Biochemist: The target is a carbohydrate-binding protein from Nonomuraea: MTGQGNLLDVDAFTFATGATTAEGESYTSGSGVQIADHAPASGGKTLGYVDNGDRAGYANVTTAGATRFSARVSSGGVGGTIQVRSGSATGTLLGSVAVPVTGGWENFQTVSTGLTGSATGPLFLVFTGGSGNLFDLDTFTITR

The starting minibinder is: LFSVSYKDDTLYFKFDIADAQYASLELADTDEYIAEAKAENNKLTVKLGADLRAPGKRKFRLLLIYKKDGQLFSLESEFTVRFQ

The predicted pose of the binder on its target:
């Protein structure tokens, strides 16, 4: 086979202009979570020590108009799910995203999901999974 | 702001942005994670597996995170590659 014959057909570049990006450790309320130190993380810190049922609230991050959620995560544990909620830790579920086992607490990757629910309020992340430590959260982005 | 090229089953990205922290590549239609790089060298290189370079069109999403005045910001770009 002679080389790859490809056309790079760029239909459009879309730039996110309403997005909010924040450190995972910038929570304003939390249950069960703590800040962990990891040099490769943004700012050298993550939201860590996450077990099933833990949650973090971000009073200064609005869910208004949110269409996507992306998170930079790592897991030397069992992985899990991030539930994206509005208003409170039991508030309207906007979507959820799976967090895989990445092979190490400093081995980061991005997980993303489109948000099918809609509500306006402060952002809450609720963490679910199996027994043991789930994952760390470095940063996240809400796209509008 | 960035450029993308494709050669020998490999996507090459170059970034031109101050204080870039990292970039992440995924499939736009499925949100499947493909690769990440620290933007330290303002580059990301991804050799594509056979599934990702099968004939047809595939839409990718690049997410680039950077800092300005101690705050995080993001840029996101979706683009389509046609494989023959």
């Amino acid at each position: 086979m002679t080389g790859q014959g490809n056309l790079l057909d760029v239909d459009a570049f879309t730039f996110a202009t309403g997005a909010t990006t924040a450190e995972g450790e910038s929570y304003t309320s939390g249950s069960g979570v703590q800040i962990a130190d990891h040099a490769p993380a943004s700012g050298g810190k993550t939201l860590g020590y996450v077990d099933n049922g833990d949650r973090a609230g971000y009073a200064n991050v609005t869910t208004a108009g949110a269409t996507r959620f992306s998170a930079r995560v790592s897991s030397g544990g069992v992985g899990g799910t991030i539930q994206v909620r509005s208003g409170s830790a039991t508030g309207t579920l906007l979507g959820s995203v799976a967090v895989p086992v990445t092979g190490g607490w400093e081995n980061f990757q991005t997980v993303s999901t489109g948000l099918t629910g809609s509500a306006t309020g402060p952002l809450f992340l609720v963490f679910t999974g199996g027994s043991g430590n789930l994952f760390d959260l470095d940063t996240f982005t809400i796209t509008r | 702001l960035f450029s993308v090229s494709y050669k020998d089953d490999t996507l090459y990205f170059k970034f031109d942005i101050a204080d870039a922290q990292y970039a992440s590549l995924e499939l736009a239609d499925t949100d499947e994670y493909i690769a990440e790089a620290k933007a330290e060298n303002n580059k990301l290189t991804v050799k594509l597996g056979a599934d990702l370079r099968a004939p047809g069109k595939r839409k990718f999403r690049l997410l680039l995170i950077y800092k300005k005045d101690g705050q995080l910001f993001s840029l996101e770009s979706e683009f389509t590659v046609r494989f023959q």

Structural biologist: All structures and binding outcomes here are computed, not measured.

Biochemist: The first trial makes the binder replacements Tyr6Met, Ser24His and Val81Ala. The original residues touch the target's Asn6, Thr110 and Leu8, respectively, Ser24 through a hydrogen bond. This would impair recognition. True?

Structural biologist: True, predicted recognition is badly impaired. No reliable pose emerges, and no single replacement can be blamed.

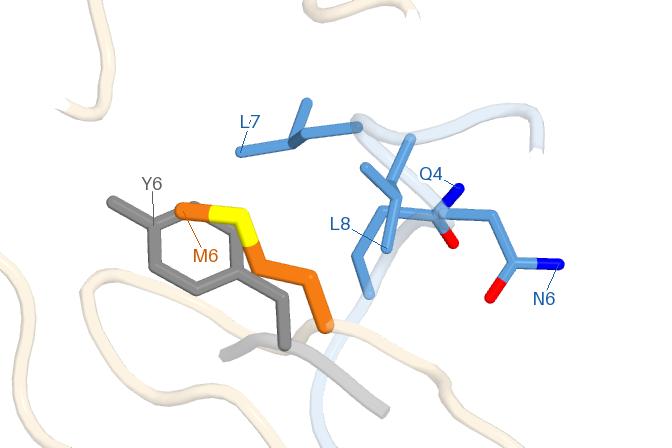
Tyr6Met near the target's Asn6 and Leu8, with the old side chain gray, the new one orange and target residues blue. Throughout, dashed lines are the polar contacts of just the one model drawn; the text counts only contacts that most of the models share.

Biochemist: Tyr22 rests against the target's Arg72 and hydrogen-bonds to its Thr139, Lys67 grazes its Glu23, and Thr80 contacts its Asp11. Is Tyr22His with Lys67Gln and Thr80Val an improvement?

Structural biologist: No, a large predicted step backward, with no dependable pose. Histidine may fall short of Thr139, though its effect isn't isolated.

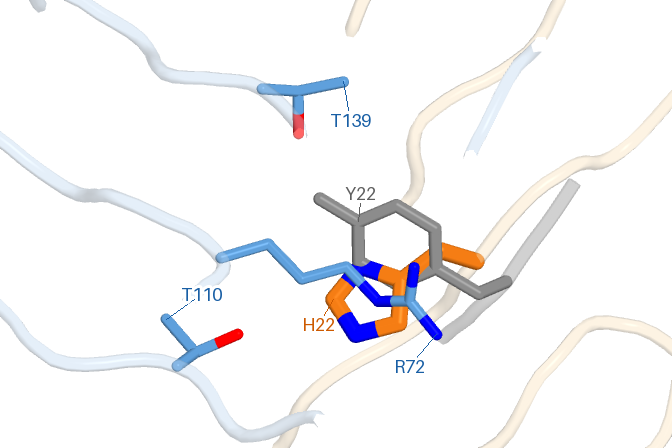
Tyr22His with the target's Arg72 and Thr139.

Biochemist: Glu26 forms a salt bridge with the target's Arg68 and a hydrogen bond with its Ser112. If I introduce Glu26Arg, does binding go down?

Structural biologist: Yes, predicted binding drops sharply, and the binder can't be placed confidently. A long, positive side chain probably repels Arg68.

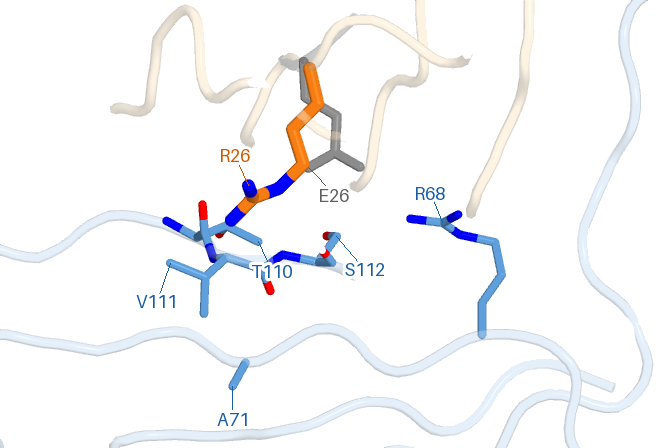
Glu26Arg, laid onto the earlier pose, with the target's Arg68 and Ser112.

Biochemist: Leu1 skims the target's Phe15, and Ser74 hydrogen-bonds to its Thr21. How would Leu1Gln with Ser74Ala change the interaction?

Structural biologist: They are predicted to strengthen it, so both enter the working design. Gln1 brushes the target's Phe13, while Ala74 nestles against Thr21. Nonpolar contact may suit that threonine's methyl group, but either replacement could be responsible.

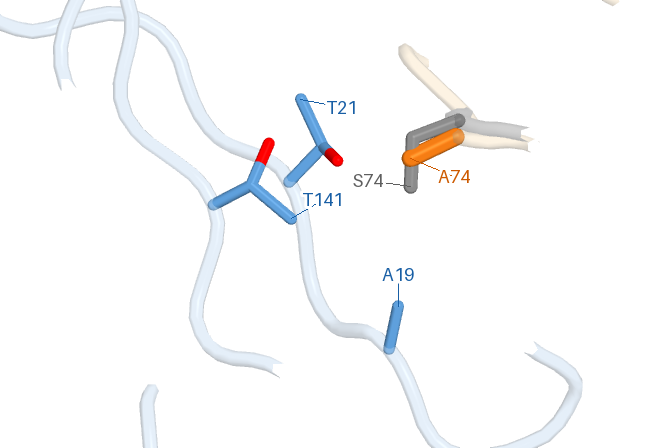
Ser74Ala with the target's Thr21.

Biochemist: Glu26 pairs with the target's Arg68, the binder's Arg61 lies against that same arginine, and Leu75 touches the target's Phe15. Tell me whether Glu26Asp, Arg61Gln and Leu75Pro affect binding.

Structural biologist: They seem to: modelled binding weakens greatly, leaving no credible pose. Proline may disrupt the binder's eighth strand, masking any benefit from removing a like charge.

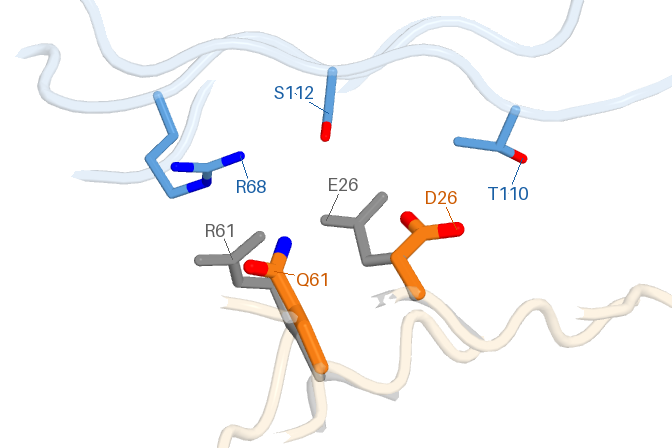
Arg61Gln and Glu26Asp, laid onto the earlier pose, with the target's Arg68.

Biochemist: Tyr22 contacts the target's Arg72 and Thr139, and Leu63 lightly touches its Ser70 and Thr141. Tyr22Phe with Leu63Phe would impair recognition. True?

Structural biologist: True, severely, in the prediction. Phe22 meets the target's Ser42 and Arg72, without the Thr139 hydrogen bond, and Phe63 presses on Ser70 and Thr141. The binder shifts, losing Ser24's packing on the target's Thr110 and Arg82's salt bridge to its Asp9. The missing hydroxyl or added bulk could explain this.

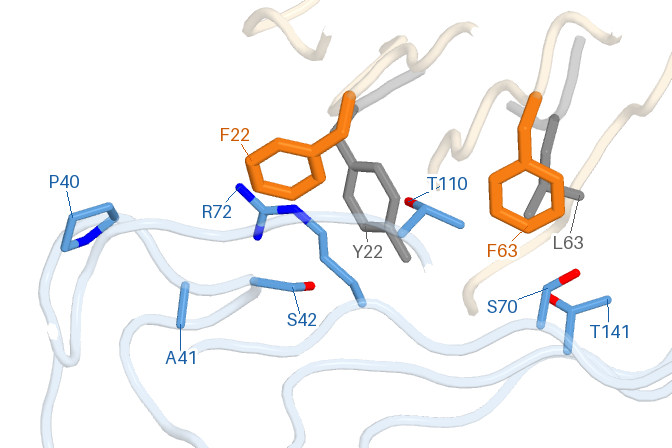
Tyr22Phe and Leu63Phe with the target's Ser42, Ser70, Arg72 and Thr141.

Biochemist: Gln1 brushes the target's Phe13, and Phe2 sits against its Phe13 and Phe15. Does Gln1Ser with Phe2Trp improve on the working design?

Structural biologist: No, it is a predicted step backward. Neither new residue keeps steady contact, and Glu26 loses its salt bridge to the target's Arg68. Tryptophan may be too large for this aromatic patch.

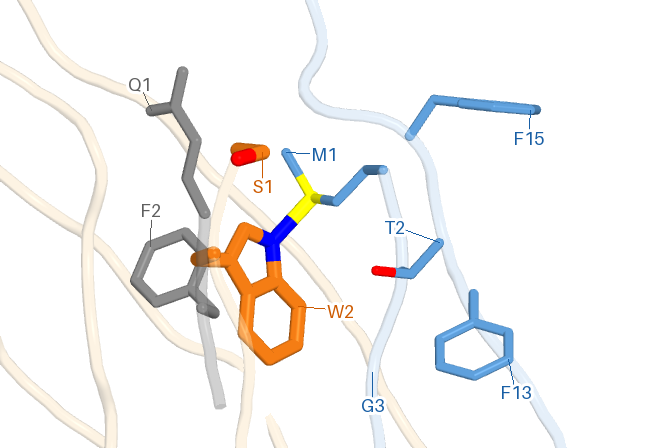
Phe2Trp and Gln1Ser with the target's Phe13 and Phe15.

Biochemist: Ile65 only just reaches the target's Thr21 and Thr141. With Ile65Val, does binding go down?

Structural biologist: No, predicted binding goes up, and Val65 stays. Its own contacts remain faint, but Gln21 gains a hydrogen bond to the target's Ser42, Tyr22 packing against its Thr139, and Lys67 a salt bridge to its Glu23. The smaller side chain may let its neighbors settle closer.

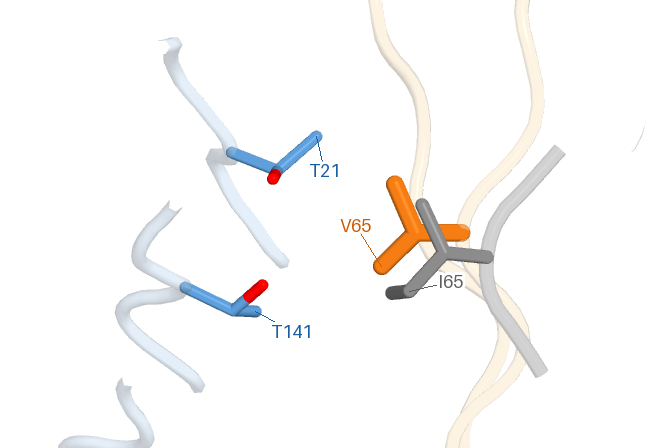
Ile65Val with the target's Thr21 and Thr141.

Biochemist: Glu26 still engages the target's Arg68 and Ser112, Ser77 touches its Phe15, and Asn42 has no lasting contact. How would Glu26Asn, Asn42Gly and Ser77Ala change the interaction?

Structural biologist: They are expected to strengthen it, and all three join the working design. Asn26 hydrogen-bonds to the backbone of the target's Thr110, Ala77 lies against Phe15, and Gly42 stays clear. Phe2 gains contact with the target's Met1, while Val4 and Tyr6 form backbone hydrogen bonds with its Gln4 and Asn6. Credit can't be divided, but Glu26's salt bridge appears dispensable.

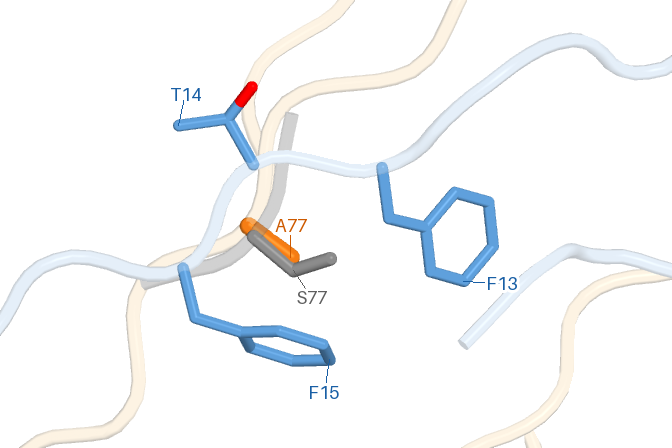
Ser77Ala with the target's Phe15.

Biochemist: Glu36 makes a salt bridge with the target's Arg72, and Phe79 contacts its Phe13. Tell me whether Glu36Tyr with Phe79Tyr affects binding.

Structural biologist: It seems to: computed binding weakens greatly. Tyr79 keeps the Phe13 contact, but Tyr36 finds no steady partner, and Phe2 and Val4 lose contacts near the target's N-terminus. Removing the charge pair plausibly contributes.

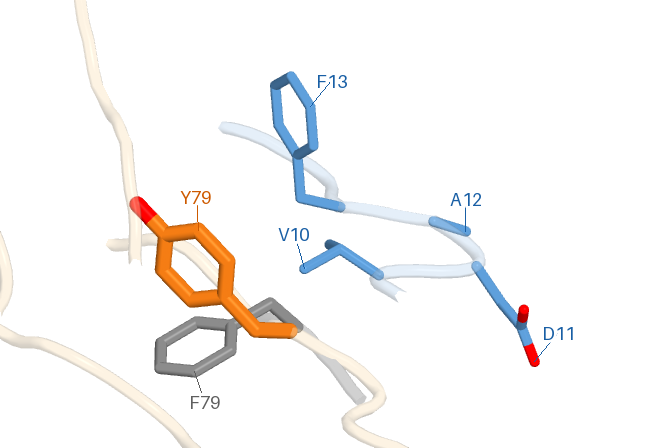
Phe79Tyr with the target's Phe13.

Biochemist: Glu36 pairs with the target's Arg72, Leu72 covers its Thr21, Ala22, Glu23 and Thr139, and Glu76 hydrogen-bonds to its Ala16 and Thr143. Glu36Tyr, Leu72Lys and Glu76Asp would impair recognition. True?

Structural biologist: True, predicted recognition suffers heavily, with no trustworthy pose. Lysine may fit poorly where leucine packed, but all three alter interface residues.

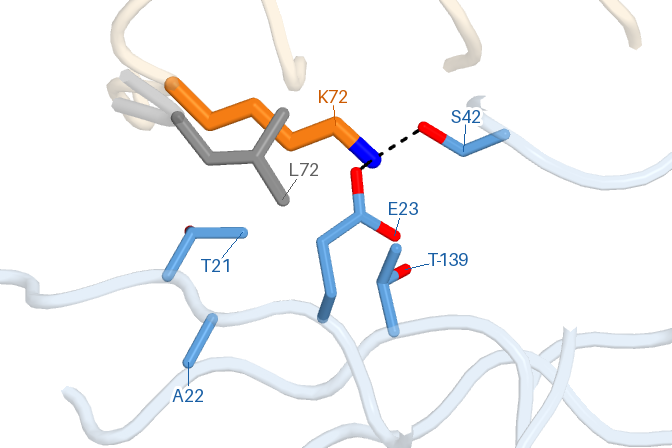
Leu72Lys with the target's Thr21, Ala22, Glu23 and Thr139.

Biochemist: Tyr6 bonds to the target's Asn6 through the backbone and touches its Leu8, while Tyr22 engages its Arg72 and Thr139. Is Tyr6Phe with Tyr22Leu an improvement?

Structural biologist: No, a big predicted step backward, without a convincing pose. Leucine, like phenylalanine earlier, can't supply Tyr22's hydrogen bond, though Tyr6Phe may also matter.

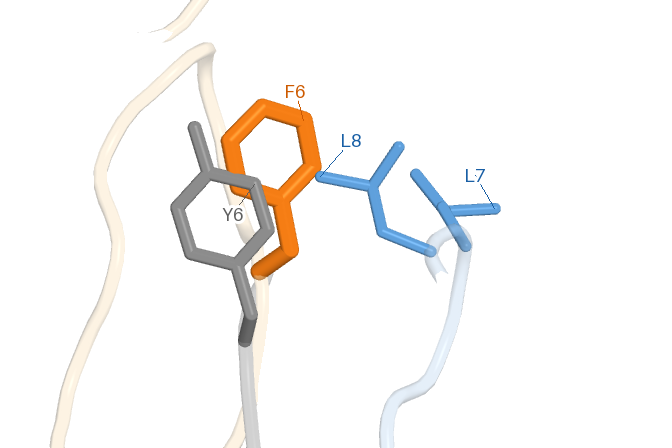
Tyr6Phe, laid onto the earlier pose, with the target's Leu7 and Leu8.

Biochemist: Glu76 and Glu78 make backbone hydrogen bonds with the target's Ala16 and Thr14. Glu76 also bonds to its Thr143, and Phe79 touches its Phe13. If I introduce Glu76Tyr, Glu78Ala and Phe79Asp, does binding go down?

Structural biologist: Yes, it drops in the model. Tyr76 keeps the Ala16 bond but merely touches Thr143, Ala78 loses steady contact, and Asp79 meets the target's Ala12 and Phe13. The binder's first strand loses its backbone pairing, which new packing on the target's Phe15 and Phe108 apparently can't offset.

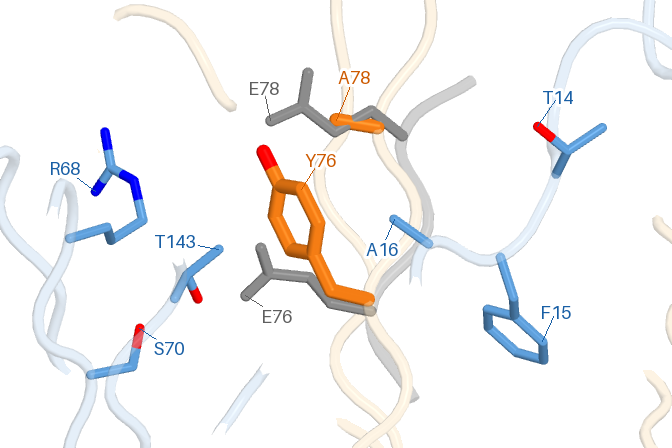
Glu76Tyr and Glu78Ala with the target's Thr14, Ala16 and Thr143.

Biochemist: Given Glu76's bonds to the target's Ala16 and Thr143, how would Glu76Lys alone change the interaction?

Structural biologist: It is predicted to weaken it greatly. Lys76 still touches Thr143, but both hydrogen bonds disappear, as does Val4's with the target's Gln4. Glutamate's ability to accept a hydrogen bond from Thr143 probably helps seat the strand.

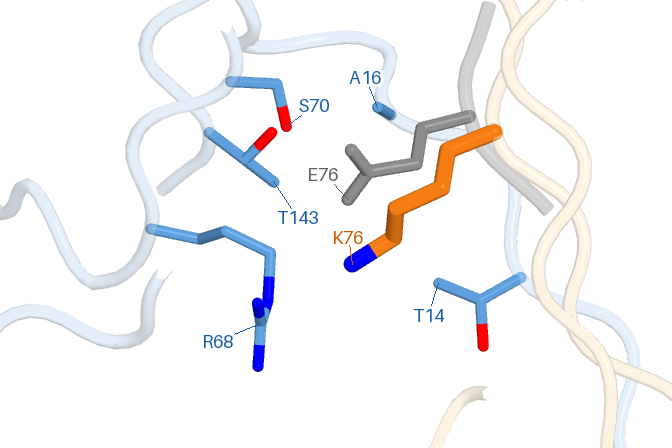
Glu76Lys with the target's Ala16, Arg68 and Thr143.

Biochemist: Glu36 and Lys67 form salt bridges with the target's Arg72 and Glu23, respectively. Tell me whether Glu36Ile with Lys67Arg affects binding.

Structural biologist: It seems to: predicted binding is much weaker. Arg67 keeps its bridge and adds a hydrogen bond to the target's Ser42, whereas Ile36 only leans on its Arg72 and Gln109. The first strand's pairing also goes. Losing the acid is the likelier cause, though it isn't isolated.

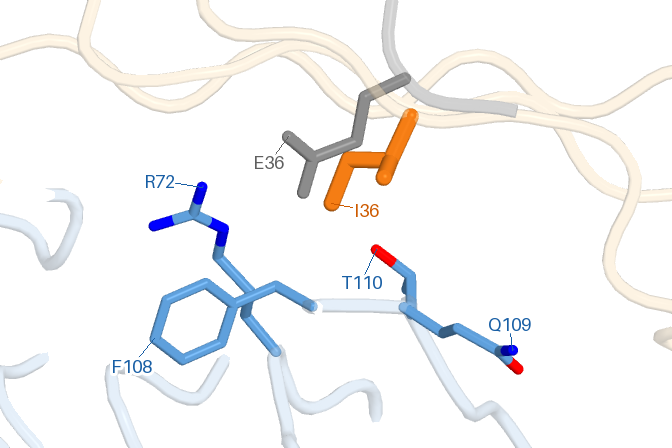
Glu36Ile with the target's Arg72 and Gln109.

Biochemist: Phe2 touches the target's Met1, Phe13 and Phe15, Tyr6 its Asn6 and Leu8, and Glu76 its Ala16 and Thr143. Phe2Tyr, Tyr6Thr and Glu76Lys would impair recognition. True?

Structural biologist: True, and the predicted loss is large. Tyr2 retains only Phe15, and Thr6 keeps Leu8 but bonds to the backbone of the target's Gly3. Lys76 preserves the Ala16 bond without the one to Thr143. Glu76Lys alone could account for the decline.

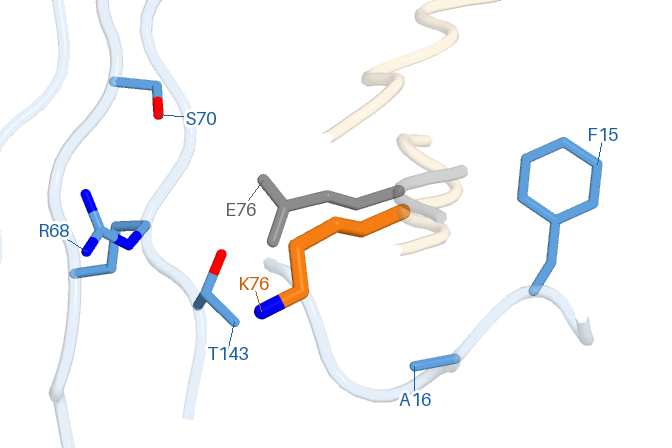
Glu76Lys with the target's Phe15, Ala16 and Thr143.

Biochemist: Val4, Glu76 and Glu78 pair through the backbone with the target's Gln4, Ala16 and Thr14, and Val4 also touches its Phe13. Are Val4Tyr, Glu76Lys and Glu78Ala together an improvement?

Structural biologist: No, a major predicted step backward, with no reliable placement. With lysine again at position 76, we learn little about the other two.

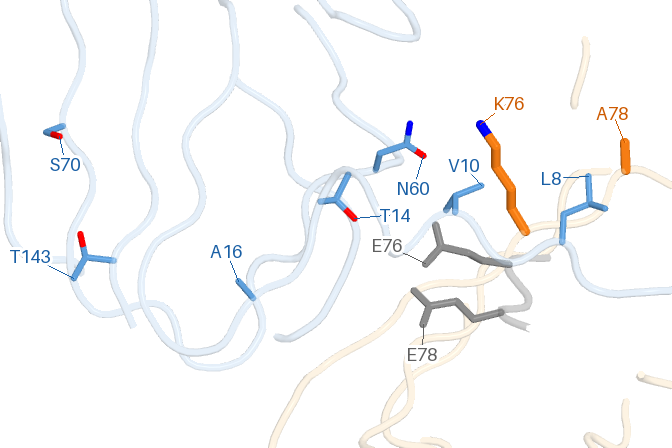
Glu76Lys and Glu78Ala with the target's Thr14, Ala16 and Thr143.

Biochemist: Phe2 contacts the target's Met1, Phe13 and Phe15, while Leu52 and Asp69 have no steady partners. With Phe2Ala, Leu52Ala and Asp69Asn, does binding go down?

Structural biologist: No, predicted binding holds about steady, so the working design stands. Ala2 still reaches both phenylalanines, and the other two stay clear. The first strand's backbone bonds go, perhaps offset by the binder's Phe15 and Ala77 newly meeting the target's Phe15 and Phe13.

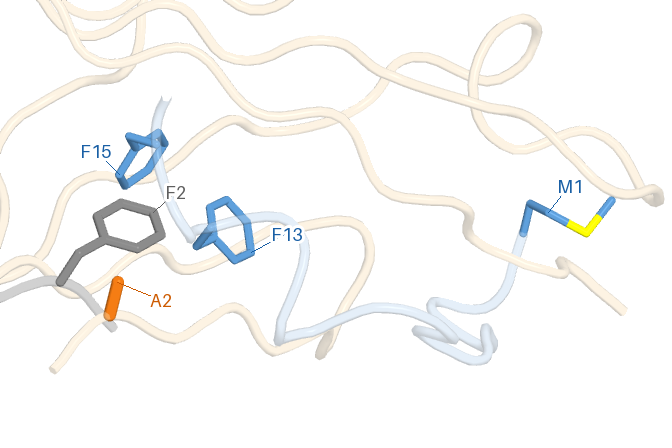
Phe2Ala with the target's Met1, Phe13 and Phe15.

Biochemist: Which design is best overall?

Structural biologist: The one carrying Leu1Gln, Glu26Asn, Asn42Gly, Ile65Val, Ser74Ala and Ser77Ala, predicted to bind far better than the starting design: QFSVSYKDDTLYFKFDIADAQYASLNLADTDEYIAEAKAENGKLTVKLGADLRAPGKRKFRLLLVYKKDGQLFALEAEFTVRFQ

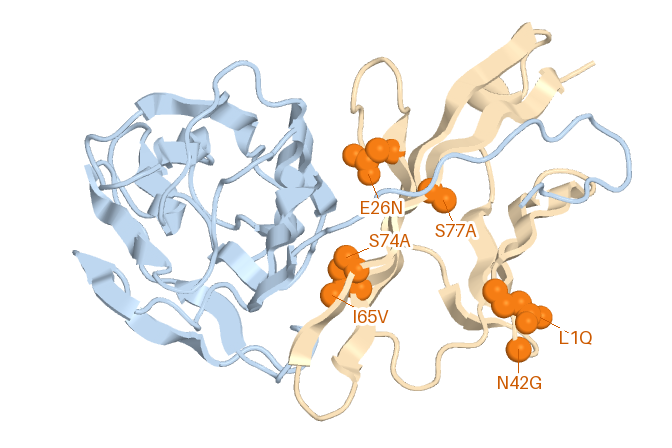
The final complex, with the target pale blue, the binder pale orange and changed side chains as orange spheres.

Biochemist: What does this target want from a binder?

Structural biologist: The predictions favor a binder whose eighth strand pairs with the target's backbone at Asp9, Asp11, Thr14 and Ala16, with Glu76 bonding to the target's Thr143. Nonpolar side chains at binder positions 2, 75, 77 and 79 cover the target's Phe13 and Phe15, although position 2 needn't be aromatic. Facing the target's Thr21, they favor Leu72 with the compact Val65 and Ala74.

They also retain Tyr22 bonding to the target's Thr139, Ser24 and Asn26 to its Thr110, and salt bridges from Asp31, Glu36, Lys67 and Arg82 to its Arg68, Arg72, Glu23 and Asp9, respectively.

The clearest things to avoid are arginine at binder position 26 and lysine at 76. Replacing Tyr22 or Glu36, or putting proline in the eighth strand, also looks unfavorable, though that evidence comes only from combined replacements.